The starting design was a 79-residue helical minibinder modelled against the MIP18 family-like domain-containing protein of Companilactobacillus.

Target: MDDKIMIIKNHLSEVIDPDMELDIINLGLIYDIELNQDICNIKMTMPTRSCQFGESITQNVIKAVEKIDFVSKCNLEMVWTPVWTKERMSKIARMTLGV

Starting binder: SEYDEFFRVYQKFVARHPQLVRRLARLIRRFRRVARRYPRGSRRYRYARALVRHTIRRIRIVKRNIARLRQILAALAAQ

This is the structural model for those sequences.
């Protein structure tokens, strides 16, 4: 189970927030990952509720997770509680962005 | 190591920069086609232009992130 969660996290790290150009794992946008057999349930947030142009970050999350051979379905829930703050960012993200 | 963690992120952005440049080239060609068919005030025209502008902004941010990561890597290597 822990190995599968790590694989899911590695795939999620390919998804880039287009406003910050950093991956959503380093930004601390993933609040929960649950794998129930072959169904992956993800809770995530955004730093703001902004309109996105072109490809959506949620579509990219689902694509990244559904590429995984042990995942048949990715369910994504956008959550806004607790409110995201910069404290959720990794050291890498904070140093790269200068915050 | 801490250097290795930052270097992996740096490598991802170095790879991402040319992908965004190629995307920009495609979006500029799309905008030119849209601009021939639709007037400047139309929704289709404005959206196509916004995609180009947004992609230019993303390229600037990627370049800034790469530059900052180089500085961080240099500082870590000097320790």
């Amino acid at each position: 189970m822990d190995d599968k969660i790590m694989i899911i996290k590695n795939h999620l790290s390919e998804v880039i927030d287009p406003d910050m150009e950093l991956d959503i794992i380093n930004l601390g946008l993933i609040y929960d990952i649950e794998l129930n057999q072959d169904i992956c349930n993800i809770k995530m947030t955004m730093p703001t509720r902004s309109c996105q142009f072109g490809e959506s970050i949620t579509q990219n999350v689902i694509k990244a997770v559904e590429k995984i051979d042990f995942v048949s379905k990715c369910n994504l829930e956008m959550v806004w509680t607790p409110v995201w703050t910069k404290e959720r960012m990794s050291k890498i993200a904070r140093m790269t962005l200068g915050v | 190591s801490e250097y290795d963690e930052f270097f992996r992120v740096y490598q991802k952005f170095v790879a991402r920069h040319p992908q965004l440049v190629r995307r920009l080239a495609r979006l500029i060609r799309r905008f030119r086609r849209v601009a021939r068919r639709y007037p400047r005030g139309s929704r289709r025209y404005r959206y196509a232009r916004a995609l180009v502008r947004h992609t230019i902004r993303r390229i600037r941010i990627v370049k800034r992130n790469i530059a900052r990561l180089r500085q961080i890597l240099a500082a870590l290597a000097a320790q």

Both binder helices lay against the target. On the first, E2 paired with target K91, F6 and V9 rested on target I92, and F13 and R16 reached the target loop spanning I16 to L22. The second ran from target F53, past E21 in that loop, to M95 and T96. All structures and binding outcomes described here were computed, not measured.

## Variant 1: L20Y

L20Y was predicted to be severely damaging. Binder L20, on the first helix, had only grazed target E21, yet with tyrosine there the complex could not be modelled reliably. So faint a contact does not explain the loss, although leucine may have helped the binder's own packing.

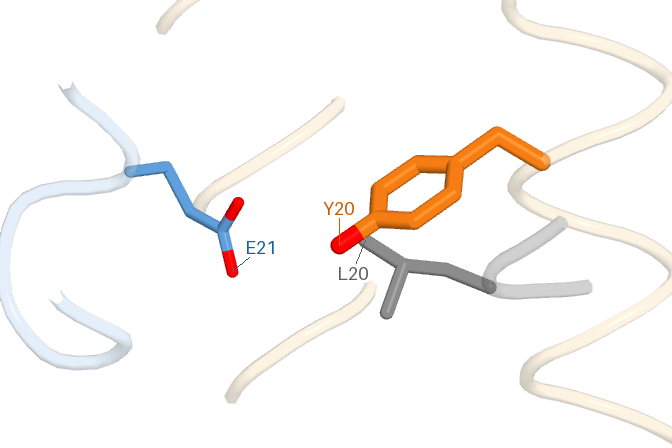
L20Y overlaid on the parent's pose near target E21, with the old side chain gray, the new one orange and target residues blue. Only one of the repeated predictions is pictured each time, with dashes for its possible hydrogen bonds; the description keeps to bonds found in a majority of the models.

## Variant 2: R16K

R16K brought a large predicted loss. Binder R16 had lain against target I16 and formed a salt bridge with E21, whereas the lysine variant had no dependable placement. Retaining the positive charge was evidently not enough.

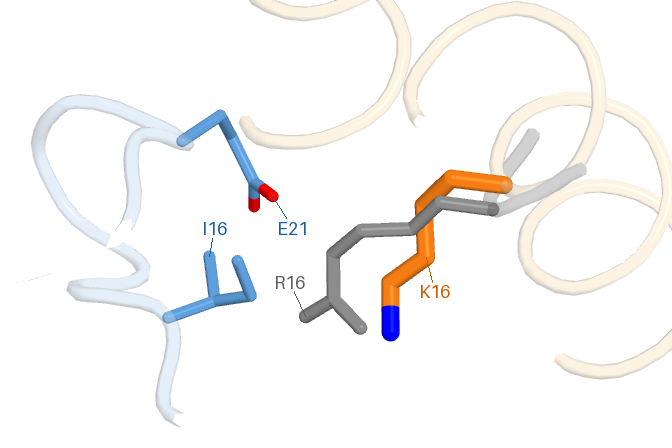
R16K with target I16 and E21.

## Variant 3: R23N/I61H

With R23N/I61H, predicted binding was reduced. Binder position 23 had no lasting target contact before or after, and H61 leaned on target E21 as isoleucine had. However, binder N65, a helical turn away, lost its hydrogen bonds to the backbone of target M20 and E21. That may have been the cost, though neither edit was tested alone.

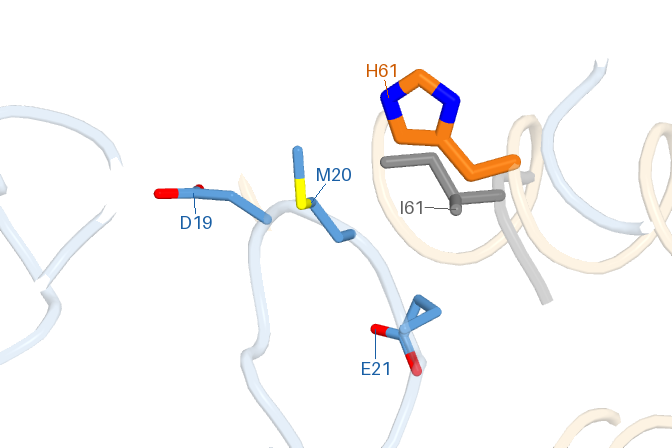
I61H with target D19, M20 and E21.

## Variant 4: R58F

R58F was expected to be a far weaker binder. R58, on the binder's second helix, had pressed against target P18 and E21 while pairing with the E21 carboxylate. Phenylalanine offers bulk but cannot complement that charge, which may explain why no convincing complex emerged.

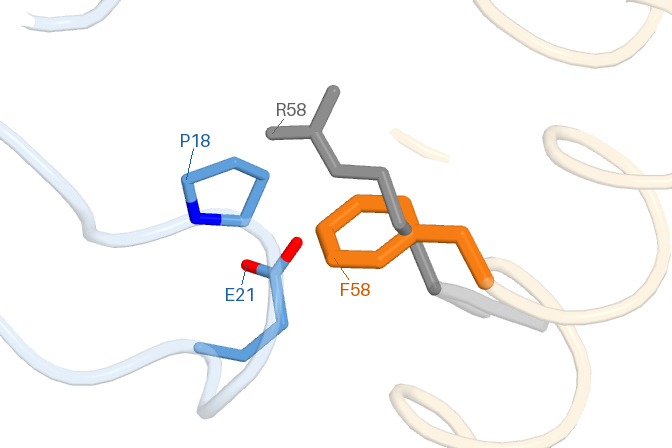
R58F superimposed on the parent's pose beside target P18 and E21.

## Variant 5: R58P

R58P was predicted to be strongly deleterious, and its binding position was uncertain. Proline also gave up the arginine's salt bridge to target E21. Lacking a backbone amide hydrogen, it may additionally have distorted the helix.

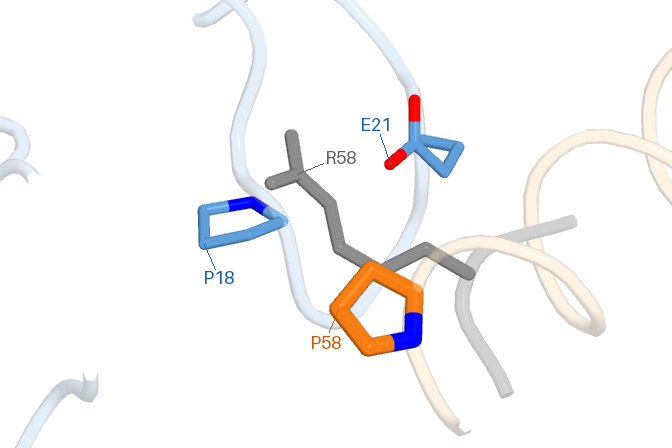
R58P placed on the parent's pose beside target P18 and E21.

## Variant 6: I72M

I72M produced a predicted loss. Near the end of the binder's second helix, methionine touched target M95 just as isoleucine had, while distant binder A50 and L51 came away from target F53. The more flexible side chain may have seated the helix differently, but the local contact offered no explanation.

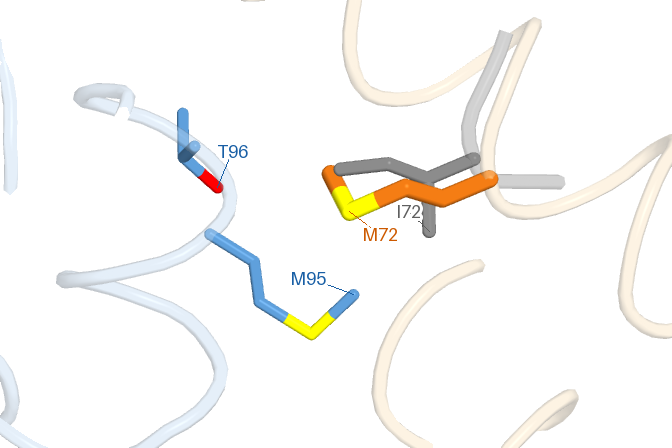
I72M with target M95 and T96.

## Variant 7: L69R

Predicted binding was sharply reduced by L69R. Binder L69 had rested on target T96, and the arginine variant found no reliable pose. A long, charged side chain was probably a poor match for this largely nonpolar stretch of target helix.

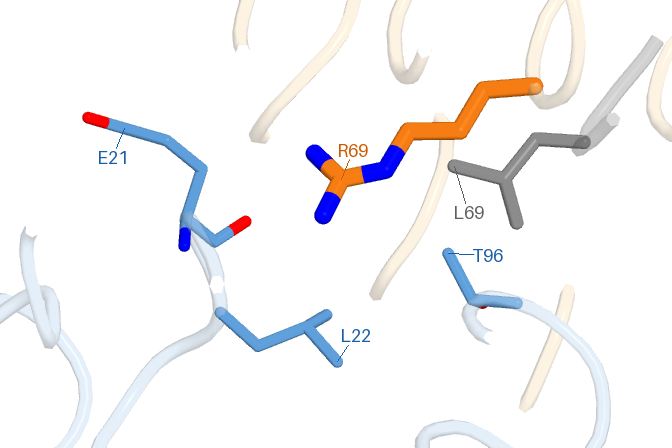
L69R overlaid on the parent's pose near target E21, L22 and T96.

## Variant 8: K12S

K12S was predicted to be neutral, and the parent was retained. Binder K12 had hydrogen-bonded to target S13, which the shorter serine did not steadily reach. The salt bridge from binder R57 to target D19 also disappeared, suggesting that neither polar link was essential.

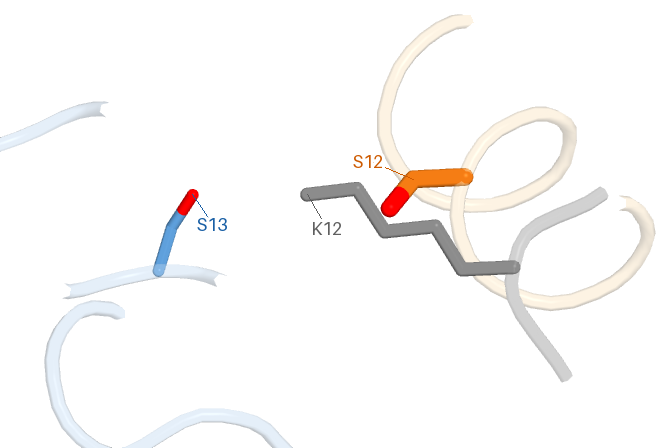
K12S with target S13.

## Variant 9: R68L

A large predicted loss followed R68L. Binder R68 had stretched along target T96 and G98, where the target's last helix ends, and the leucine variant could not be placed with confidence. Arginine's reach and polar tip may have suited this edge better than a short, branched hydrocarbon.

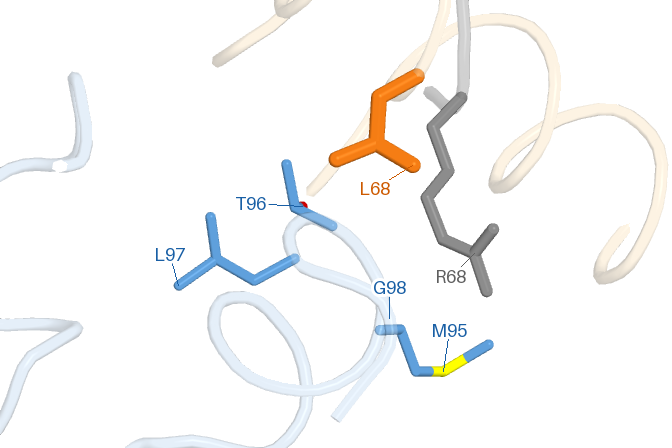
R68L superimposed on the parent's pose near target M95, T96, L97 and G98.

## Variant 10: V62A

V62A was predicted to be advantageous and became the new parent. Alanine kept the contact with target E21 using less bulk. Binder F13 moved from target E21 to I16, and binder F6 and L69 gained contacts with target K91 and I92 respectively, although binder A50 and L51 left target F53. The smaller, helix-favoring residue may have let the binder settle more comfortably around E21.

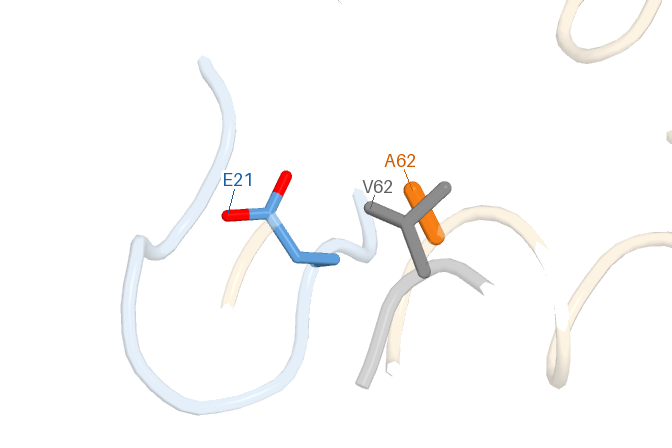
V62A with target E21.

## Variant 11: R16H

R16H left predicted binding essentially unchanged and was not carried forward. In the new parent, binder R16 had hydrogen-bonded to the backbone of target S13, while histidine made no persistent contact. Arginine was thus dispensable in this background, and the contacts do not explain why lysine had fared so badly earlier.

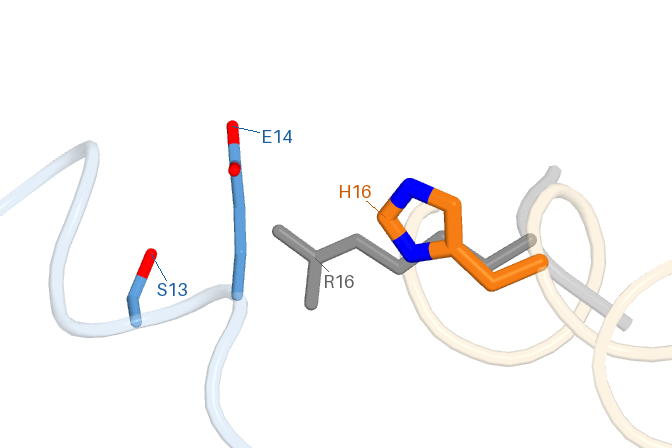
R16H with target S13 and E14.

## Variant 12: F6V/L69A

F6V/L69A was predicted to be highly damaging. Binder F6 had covered target K91, I92 and M95, with L69 meeting I92 from the other helix. Shrinking both probably left this hydrophobic patch poorly covered, and no trustworthy complex was obtained. The share owed to each edit is unknown.

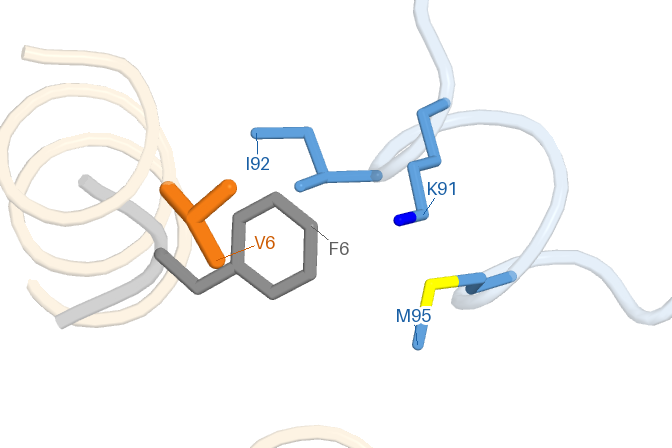
F6V with target K91, I92 and M95.

## Variant 13: H54M/I61W

For H54M/I61W, predicted binding was greatly reduced. Binder H54 had touched target F53, but methionine found no regular partner. At binder position 61, tryptophan met target M20 and L97 instead of E21. The binder shifted, and its R58 lost contact with target P18. The large ring may have forced this move, though the edits were not separated.

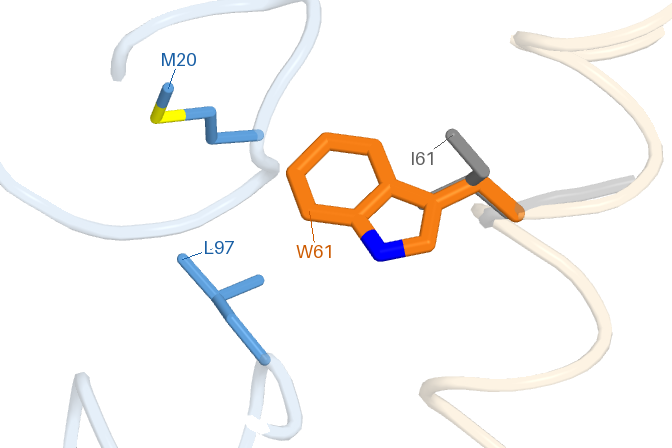
I61W with target M20 and L97, the parent overlaid on the new pose.

## Variant 14: L20I

L20I was expected to be a much weaker binder. Where binder L20 had merely brushed target E21, isoleucine touched target I16, so the added contact does not account for the loss. Since tyrosine also fared badly, leucine's particular shape may matter for packing within the binder.

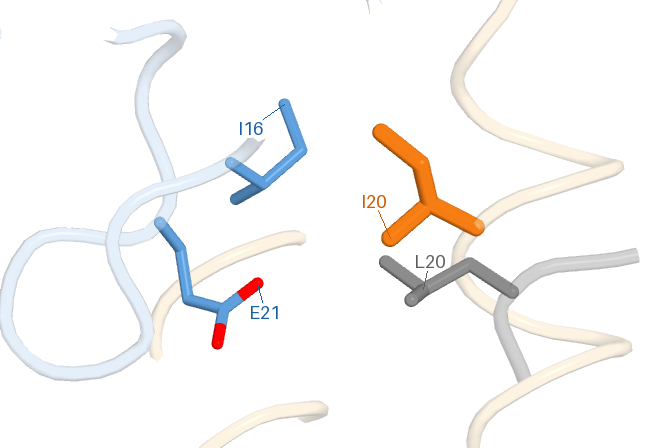
L20I with target I16 and E21.

## Variant 15: A62R/I72L

A62R/I72L was predicted to be deleterious. Binder R62 touched target E21 but, despite its opposite charge, formed no salt bridge. Binder L72 kept target M95 and lost the I92 contact that isoleucine had made, while binder F13 left target I16. Crowding at position 62, poorer fit at 72, or both could have been responsible.

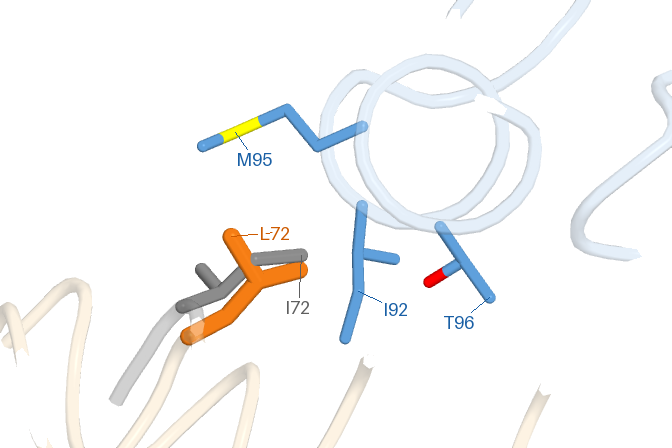
I72L with target I92, M95 and T96.

## Variant 16: K63E

K63E gave a predicted gain and joined V62A in the parent. Neither residue at binder position 63 consistently touched the target, so the effect was presumably indirect. Binder K12 gained a backbone hydrogen bond to target S13 and a salt bridge to D23, and binder L69 regained target T96. Glutamate may have eased repulsion within this arginine-rich binder.

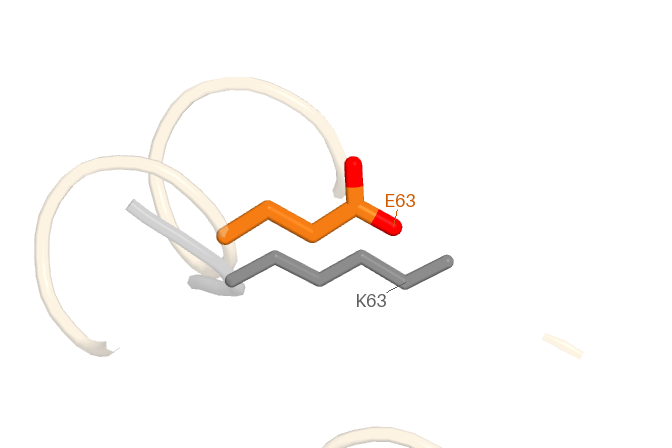
K63E, with no target residue close enough to be drawn.

## Variant 17: F13L/R16L

F13L/R16L was predicted to be beneficial, and both edits were kept. Binder F13 had lain against target I16 and L22, whereas leucine only skimmed E21 and L22. Binder L16 retained the arginine's contact with target I16, a good nonpolar match, but gave up the salt bridge to E21 seen in this parent. Meanwhile, binder R23 and R58 both gained salt bridges to target E55. The pair may have allowed a better overall fit, but neither edit can be credited alone.

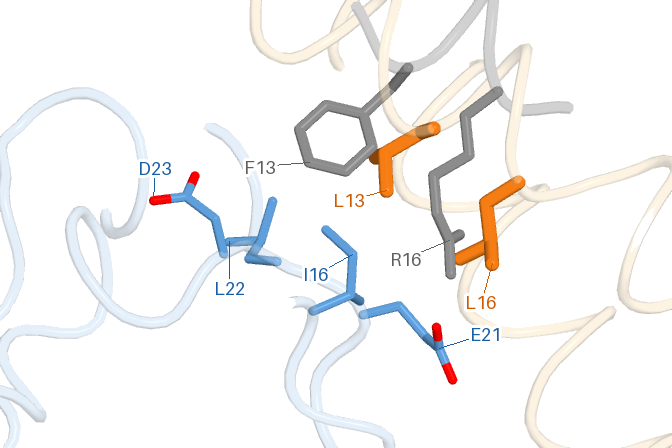
F13L/R16L with target I16, E21, L22 and D23.

## What the target wants

The best design overall carried F13L/R16L/V62A/K63E. It was expected to be a far stronger binder than the starting design, and its interface was modelled with confidence.

Final binder: SEYDEFFRVYQKLVALHPQLVRRLARLIRRFRRVARRYPRGSRRYRYARALVRHTIRRIRIAERNIARLRQILAALAAQ

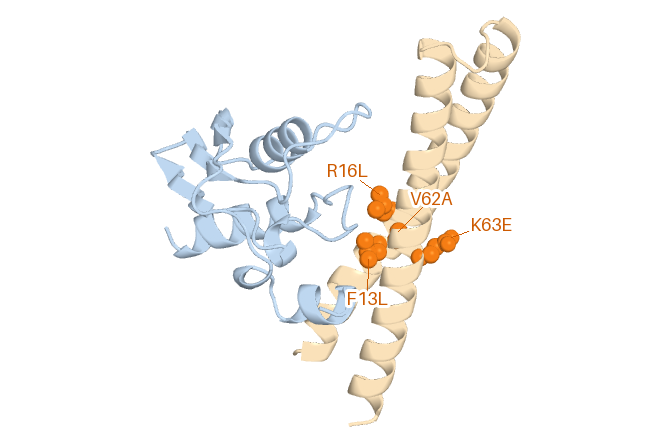
The final complex, with the target pale blue, the binder pale orange and side chains that differ from the start as orange spheres.

Around the target's acidic loop, the predictions favor arginine at binder position 58, which finally paired with both E21 and E55, the latter shared with binder R23. They also favor a small alanine at binder position 62, with I61 beside it and N65 hydrogen-bonding to the loop backbone. Leucines at binder positions 13 and 16 were favored as a pair, with the latter covering target I16.

Along the target's last helix, the predictions favor hydrophobic cover of I92, M95 and T96 by binder F6, V9, L69 and I72, with R68 at the edge. Binder A50, L51 and H54 covered target F53, although the first two contacts came and went. Away from close contact, leucine was preferred at binder position 20 and glutamate at 63.

The predictions argue against replacing binder L20, R58 or R68 with the residues tried, and against lysine at 16, arginine at 69 or methionine at 72. Shrinking F6 and L69 together was also disfavored, as were the paired edits that put rings at 61 or arginine at 62.